# Fitting a minibinder to the N-terminal domain of glutathione S-transferase U11

The binder covered a largely helical surface on the N-terminal domain of Arabidopsis thaliana glutathione S-transferase U11, where hydrophobic side chains lay among polar groups and short loops. The binder itself had 68 residues in three helices.

Target sequence: EYVKLLGAWPSPFVLRTRIALNLKNVAYEYLEEEDTLSSESVLNYNPVHKQIPILIHGNKPIRESLNIVMYVDETWLSGP

Starting binder: TRQIYQKFYQAVEVFQRMTAETRKGASKRKLRELIRLYKQLRREGTKQGPSVRVFQRILRQMIRVLNQ

All structures and outcomes were computed rather than measured, with each effect drawn from a comparison of predicted interfaces. Every mutant was built from and compared with the working design, the best binder up to that point. Mutations always refer to the binder.

## F15V and R42M

Binder F15 rested on target P12 and V42, while R42 lay against target W9, near the similarly charged R18. Replacing both left predicted binding about the same. The valine kept only target P12, and the methionine touched W9 and L15. Relief of charge repulsion may have offset lost packing. The starting design stayed.

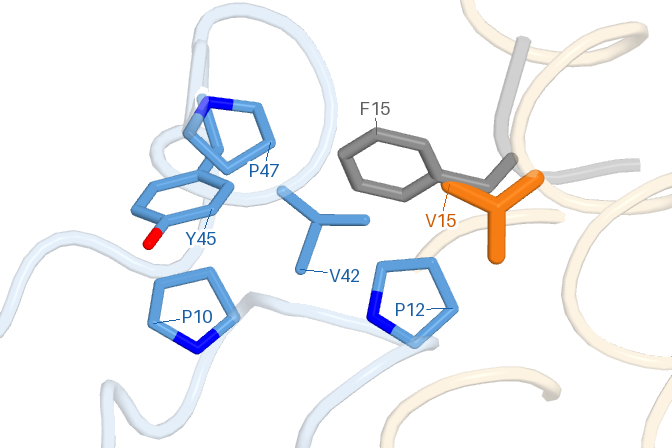
F15V near target P12 and V42, with the old side chain gray, the new one orange and target residues blue. Only one of the repeated predictions is pictured each time, with dashes for its possible hydrogen bonds; a bond that most other predictions lack is treated as absent in the text.

## I4F and F55D

Binder I4 touched target L23, and F55, in helix 3, covered target L15 and I19. This pair was predicted to diminish binding, and the mutant could not be placed reliably. Putting a charge against hydrophobic residues was a plausible cost, though added bulk at position 4 may also have mattered.

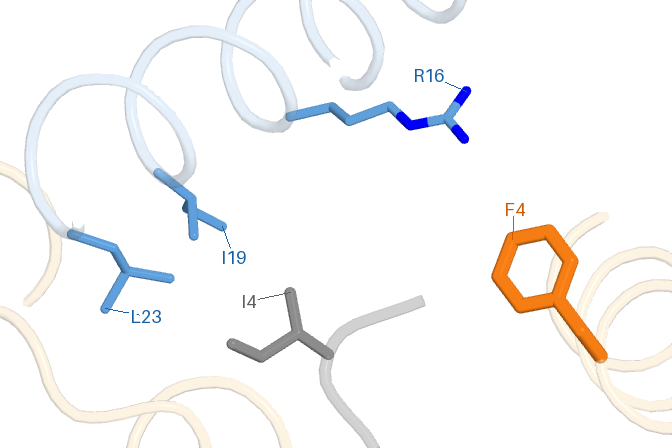
I4F overlaid on the earlier pose, beside target R16, I19 and L23.

## M18L, T46Y and P50V

Binder M18 grazed target V42 and L43, T46 met target R18 and hydrogen-bonded through backbone to N22, and P50 sat on target L23. The mutant was expected to be a weaker binder. Its pose was uncertain, so contacts could not explain the decline.

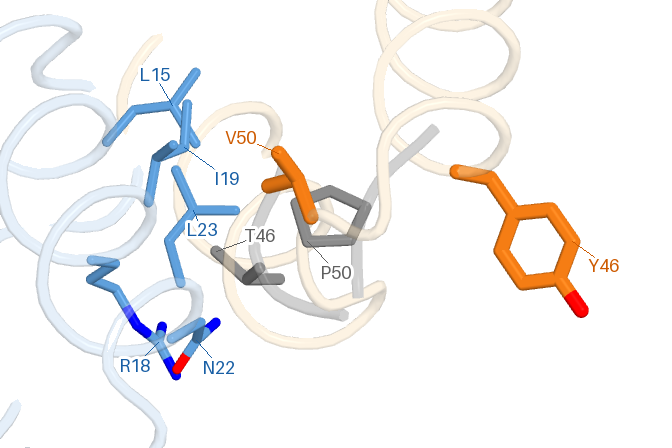
T46Y and P50V overlaid on the earlier pose, near target R18, N22 and L23.

## K47E

K47, in the binder's loop after helix 2, formed a backbone hydrogen bond to target N22. Reversing its charge was predicted to diminish binding, and no dependable pose emerged. Glutamate has the same backbone groups, so the cause may have been electrostatics or altered loop shape.

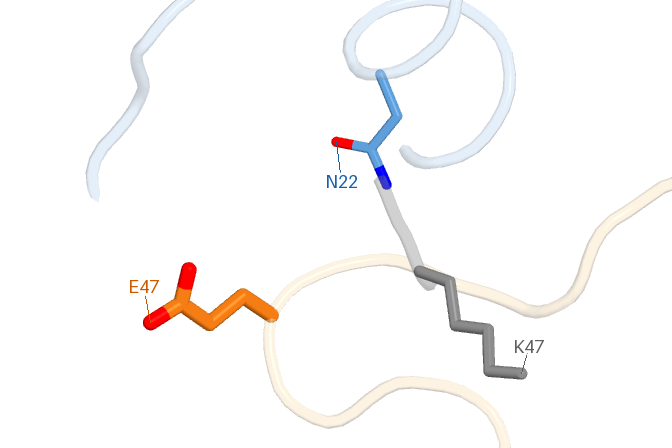
K47E overlaid on the earlier pose, beside target N22.

## F8W, Y38I and R42L

Binder F8 contacted target F13 and R16, Y38 hydrogen-bonded to the target's P10 backbone and touched V42, and R42 leaned on target W9. A weaker binder was expected from this trio, and its placement was unresolved. Isoleucine lacks tyrosine's hydrogen-bonding hydroxyl, one of several possible costs.

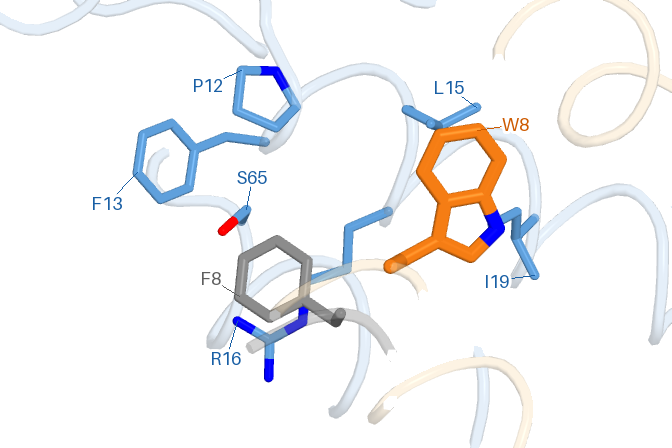
F8W overlaid on the earlier pose, near target F13, R16 and I19.

## A11V and F55L

Binder A11, in helix 1, had no steady partner, while F55 lay on target L15 and I19. Together the mutations were predicted to boost binding greatly, and both entered the working design. V11 reached target P12 and L15, L55 kept target I19, and binder Y38 gained target L15. Valine probably filled spare hydrophobic space, and the smaller leucine may have let the helices settle, but their effects were not separated.

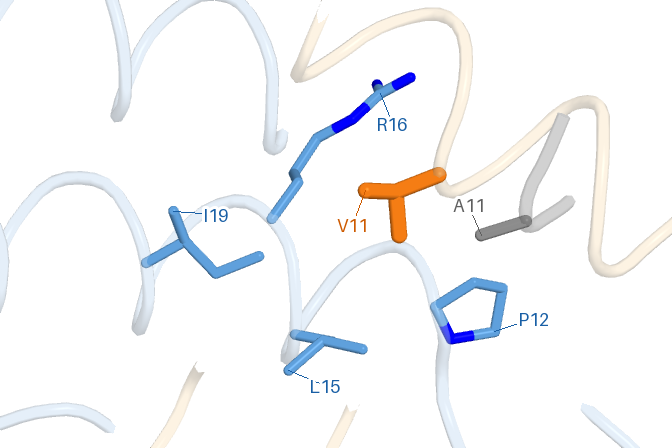
A11V among target P12, L15, R16 and I19.

## V12T, Y38V and K39Y

Binder V12 nestled against target P12, F13 and R16, Y38 bonded to the target's P10 backbone, and K39 touched target S39. The mutant was expected to be a far weaker binder. Although T12 added a hydrogen bond to target R16 and Y39 reached target W9 and V42, position 38 lost target P10 and L15, and binder V11 lost its packing. Those losses probably outweighed the gains.

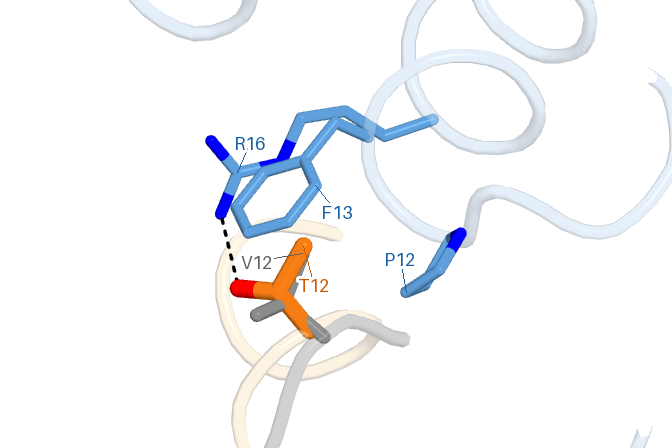
V12T beside target P12, F13 and R16.

## Y9E

Binder Y9 only brushed target R16. Glutamate made little difference to predicted binding and was not kept. It stayed just as marginal, apparently too poorly placed to form a salt bridge with the arginine.

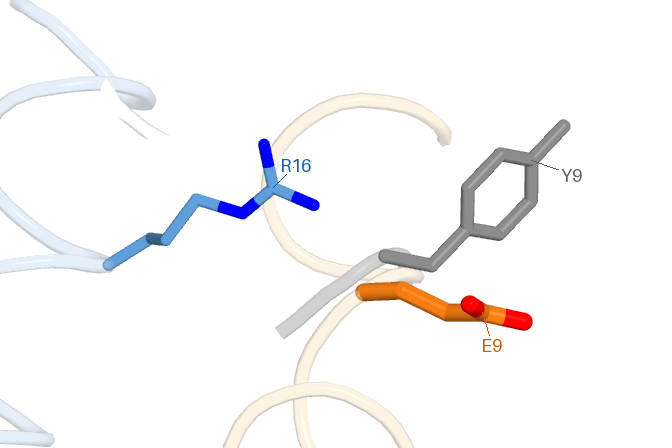
Y9E near target R16.

## I4M, T19R and P50L

Binder I4 now touched target P80, T19 met target L43, and P50 lay against target N22 and L23. These mutations were predicted to diminish binding sharply. No trustworthy pose was available to show why, though removing proline could have loosened the loop.

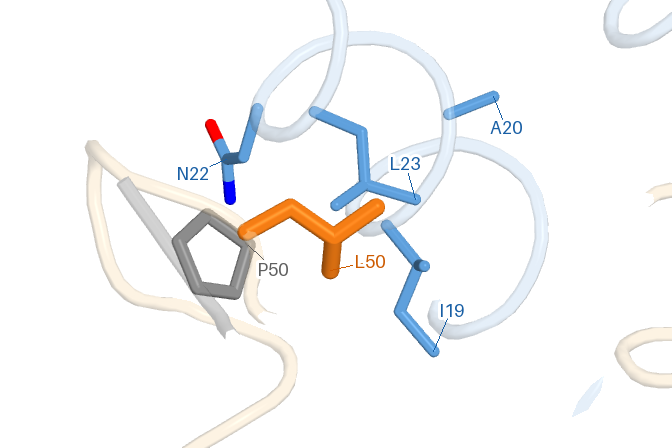
P50L overlaid on the earlier pose, near target N22 and L23.

## K39R and T46D

In binder helix 2, K39 touched target S39 and T46 touched target R18. The expected result was a weaker binder. Yet R39 hydrogen-bonded to target S39 and the L37 backbone, and D46 formed a salt bridge with target R18. The contacts did not explain the decline, although new polar bonds do not always repay the cost of shedding water.

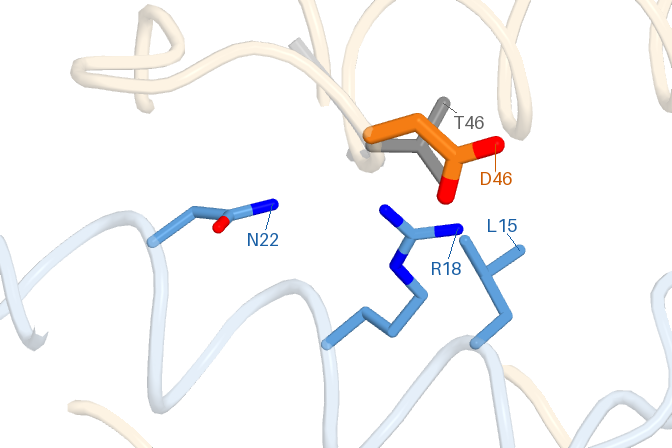
T46D beside target L15, R18 and N22.

## Q16V, G45L and K47N

Binder Q16 skimmed target F13, while G45 and K47 made backbone hydrogen bonds to target N22. Changing all three was predicted to diminish binding severely. L45 found target I19 and L15, but both bonds vanished, and V16 and N47 had no steady partners. The end of helix 2 may have been pushed out of its bonding geometry.

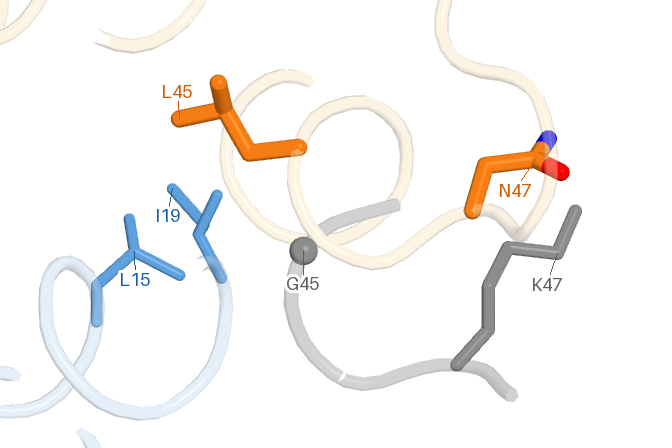
G45L and K47N with target L15 and I19.

## F8A

Binder F8 by now spanned target I19, A20, L23 and V69, with a backbone hydrogen bond to R16. Trimming it to alanine was predicted to boost binding, and the mutation was carried forward. A8 retained that bond and target V69, while binder T1 gained target D73. Despite its many contacts, the ring may have crowded helix 1 against the target.

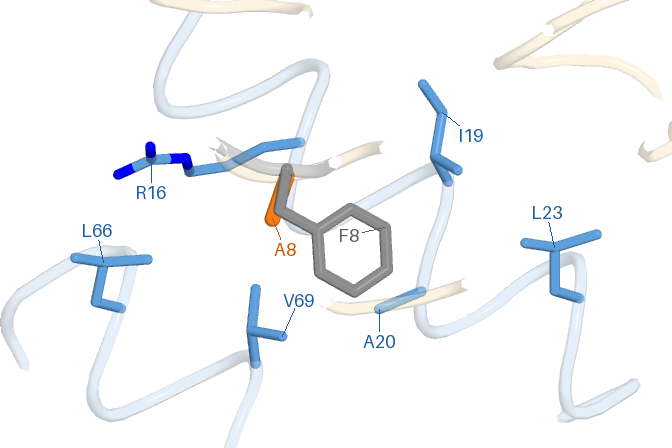
F8A among target R16, I19, A20, L23 and V69.

## I4M and E33R

Binder I4 fitted against target A20, L23 and K24, whereas E33 had no steady target contact. This mutant was expected to be a weaker binder. M4 exchanged target L23 for D73, and R33 still lacked a partner. Branched isoleucine may have suited the patch better, though the charge reversal could have contributed.

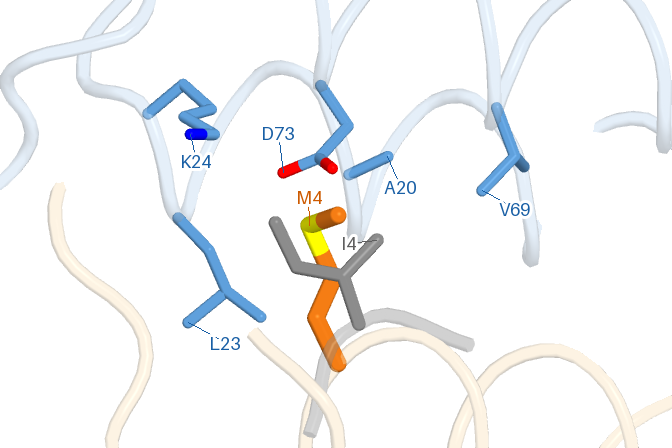
I4M near target A20, L23, K24 and D73.

## Y5F, Y9R and L55F

Binder Y5 covered target V69, M70 and D73, Y9 now touched target L66, and L55 met target I19. A much weaker binder was predicted. F5 lost target D73, R9 left target L66 and merely grazed R16, and F55 kept target I19. Lost packing at position 9 or renewed bulk at 55 could have been responsible.

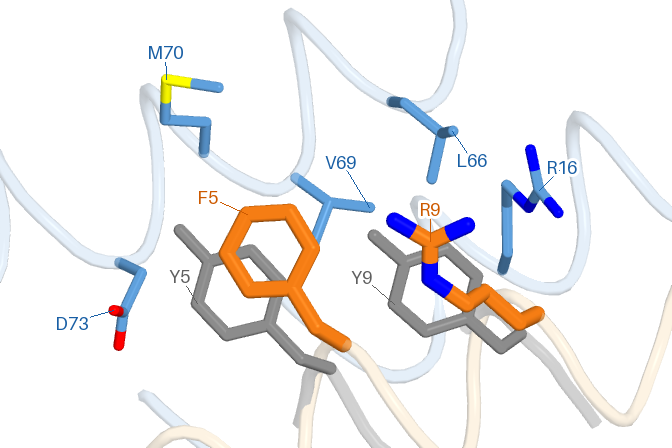
Y5F and Y9R with target R16, L66, V69, M70 and D73.

## T1S, T19Q and R42V

Binder T1 touched target D73, T19 scarcely reached target L43, and R42 rested on target W9 and L15. The combination was predicted to boost binding and became the working design. Q19 hydrogen-bonded to the backbone of target V42, L43 and Y45, while binder S1 and V42 made only glancing contacts. Glutamine's longer reach plausibly helped, as might removing a positive charge near target R18, but neither was isolated.

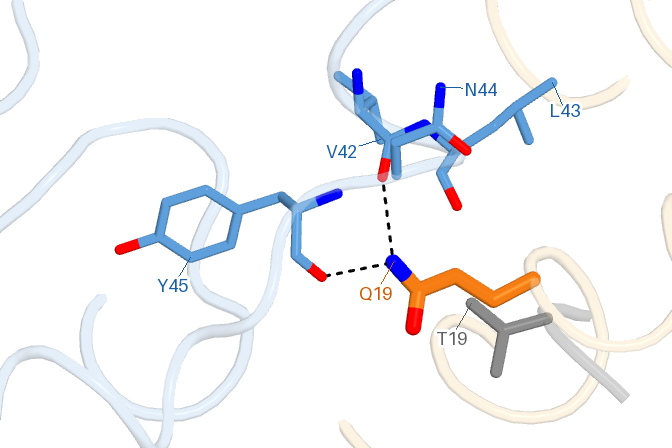
T19Q beside target V42, L43, N44 and Y45.

## P50W

Binder P50 sat against target N22 and L23. Tryptophan here was predicted to diminish binding greatly. It kept only target L23, the pose shifted, and binder Q19 lost its bond to target Y45. A compact, rigid proline probably seated this loop in a way the large ring could not.

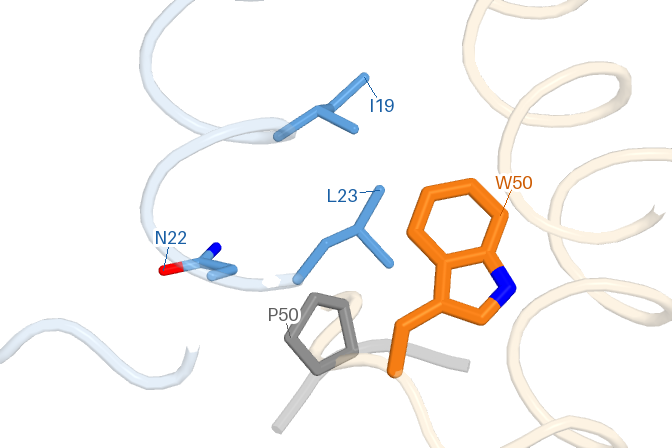
P50W near target I19, N22 and L23.

## Y38L, L41T and K47L

Binder Y38 bonded to the target's P10 backbone and shared target L15 with binder L41, while K47 bonded to target N22. The mutant was expected to be a far weaker binder, with no credible pose. Losing the tyrosine hydroxyl and hydrophobic cover, or disturbing the loop, could each have contributed.

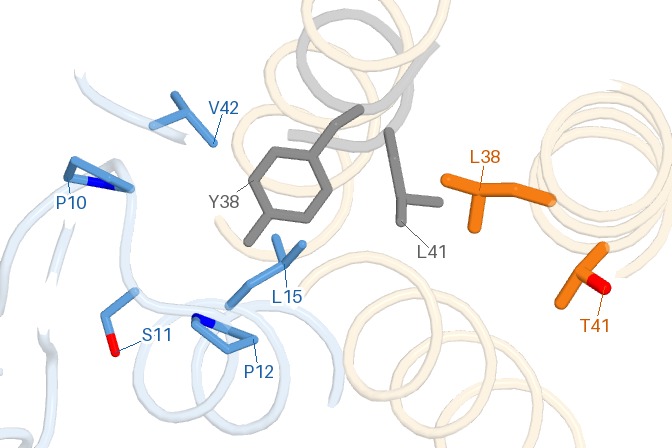
Y38L and L41T overlaid on the earlier pose, near target P10, L15 and V42.

## Y5F

Binder Y5 lay across target V69, M70 and D73. Removing its hydroxyl left predicted binding essentially unchanged, and tyrosine stayed. F5 held the same partners, suggesting that the ring did the work and that the earlier decline with Y5F owed more to Y9R, L55F or both.

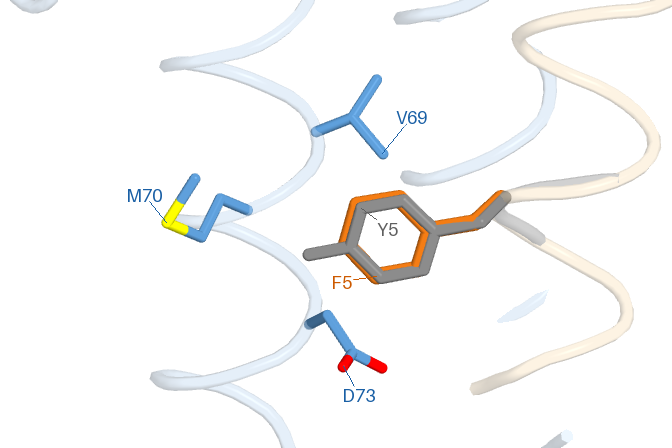
Y5F against target V69, M70 and D73.

## The resulting design

The best design carried T1S, F8A, A11V, T19Q, R42V and F55L. It was expected to be a far stronger binder than the start, and its interface was predicted with confidence.

Final binder: SRQIYQKAYQVVEVFQRMQAETRKGASKRKLRELIRLYKQLVREGTKQGPSVRVLQRILRQMIRVLNQ

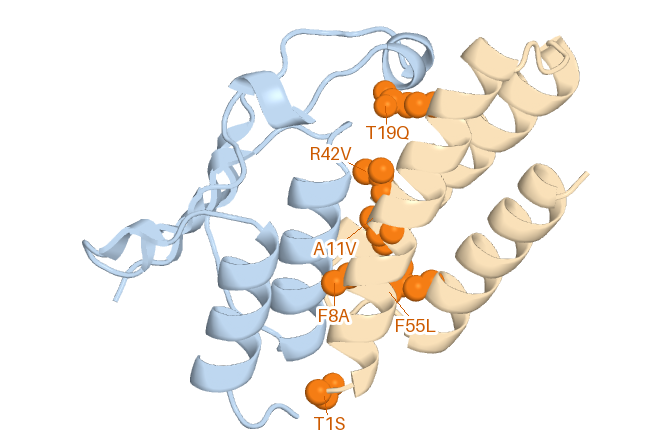
The final complex, with the target pale blue, the binder pale orange and side chains that differ from the start as orange spheres.

## What this target wants from a binder

Along binder helix 1, the predictions favored closely fitted hydrophobic side chains: isoleucine at 4 against target L23, an aromatic ring at 5 over target V69 and M70, a small alanine at 8, and valines at 11 and 12 around target P12. Binder leucines at 41 and 55 covered target L15 and I19.

The favored polar contacts relied heavily on backbone. Binder Q19 and Y38 reached the target's main chain, while binder positions 45 to 47 made backbone hydrogen bonds to target N22, with P50 alongside. Many of these preferences came from grouped mutations and remained tentative.

Single mutations argued against a large ring at binder position 8 or 50 and against glutamate at 47. Every mutant that replaced binder I4, Y38, K47 or P50 was predicted to bind more weakly, and added hydrogen bonds or a salt bridge did not ensure a better predicted fit.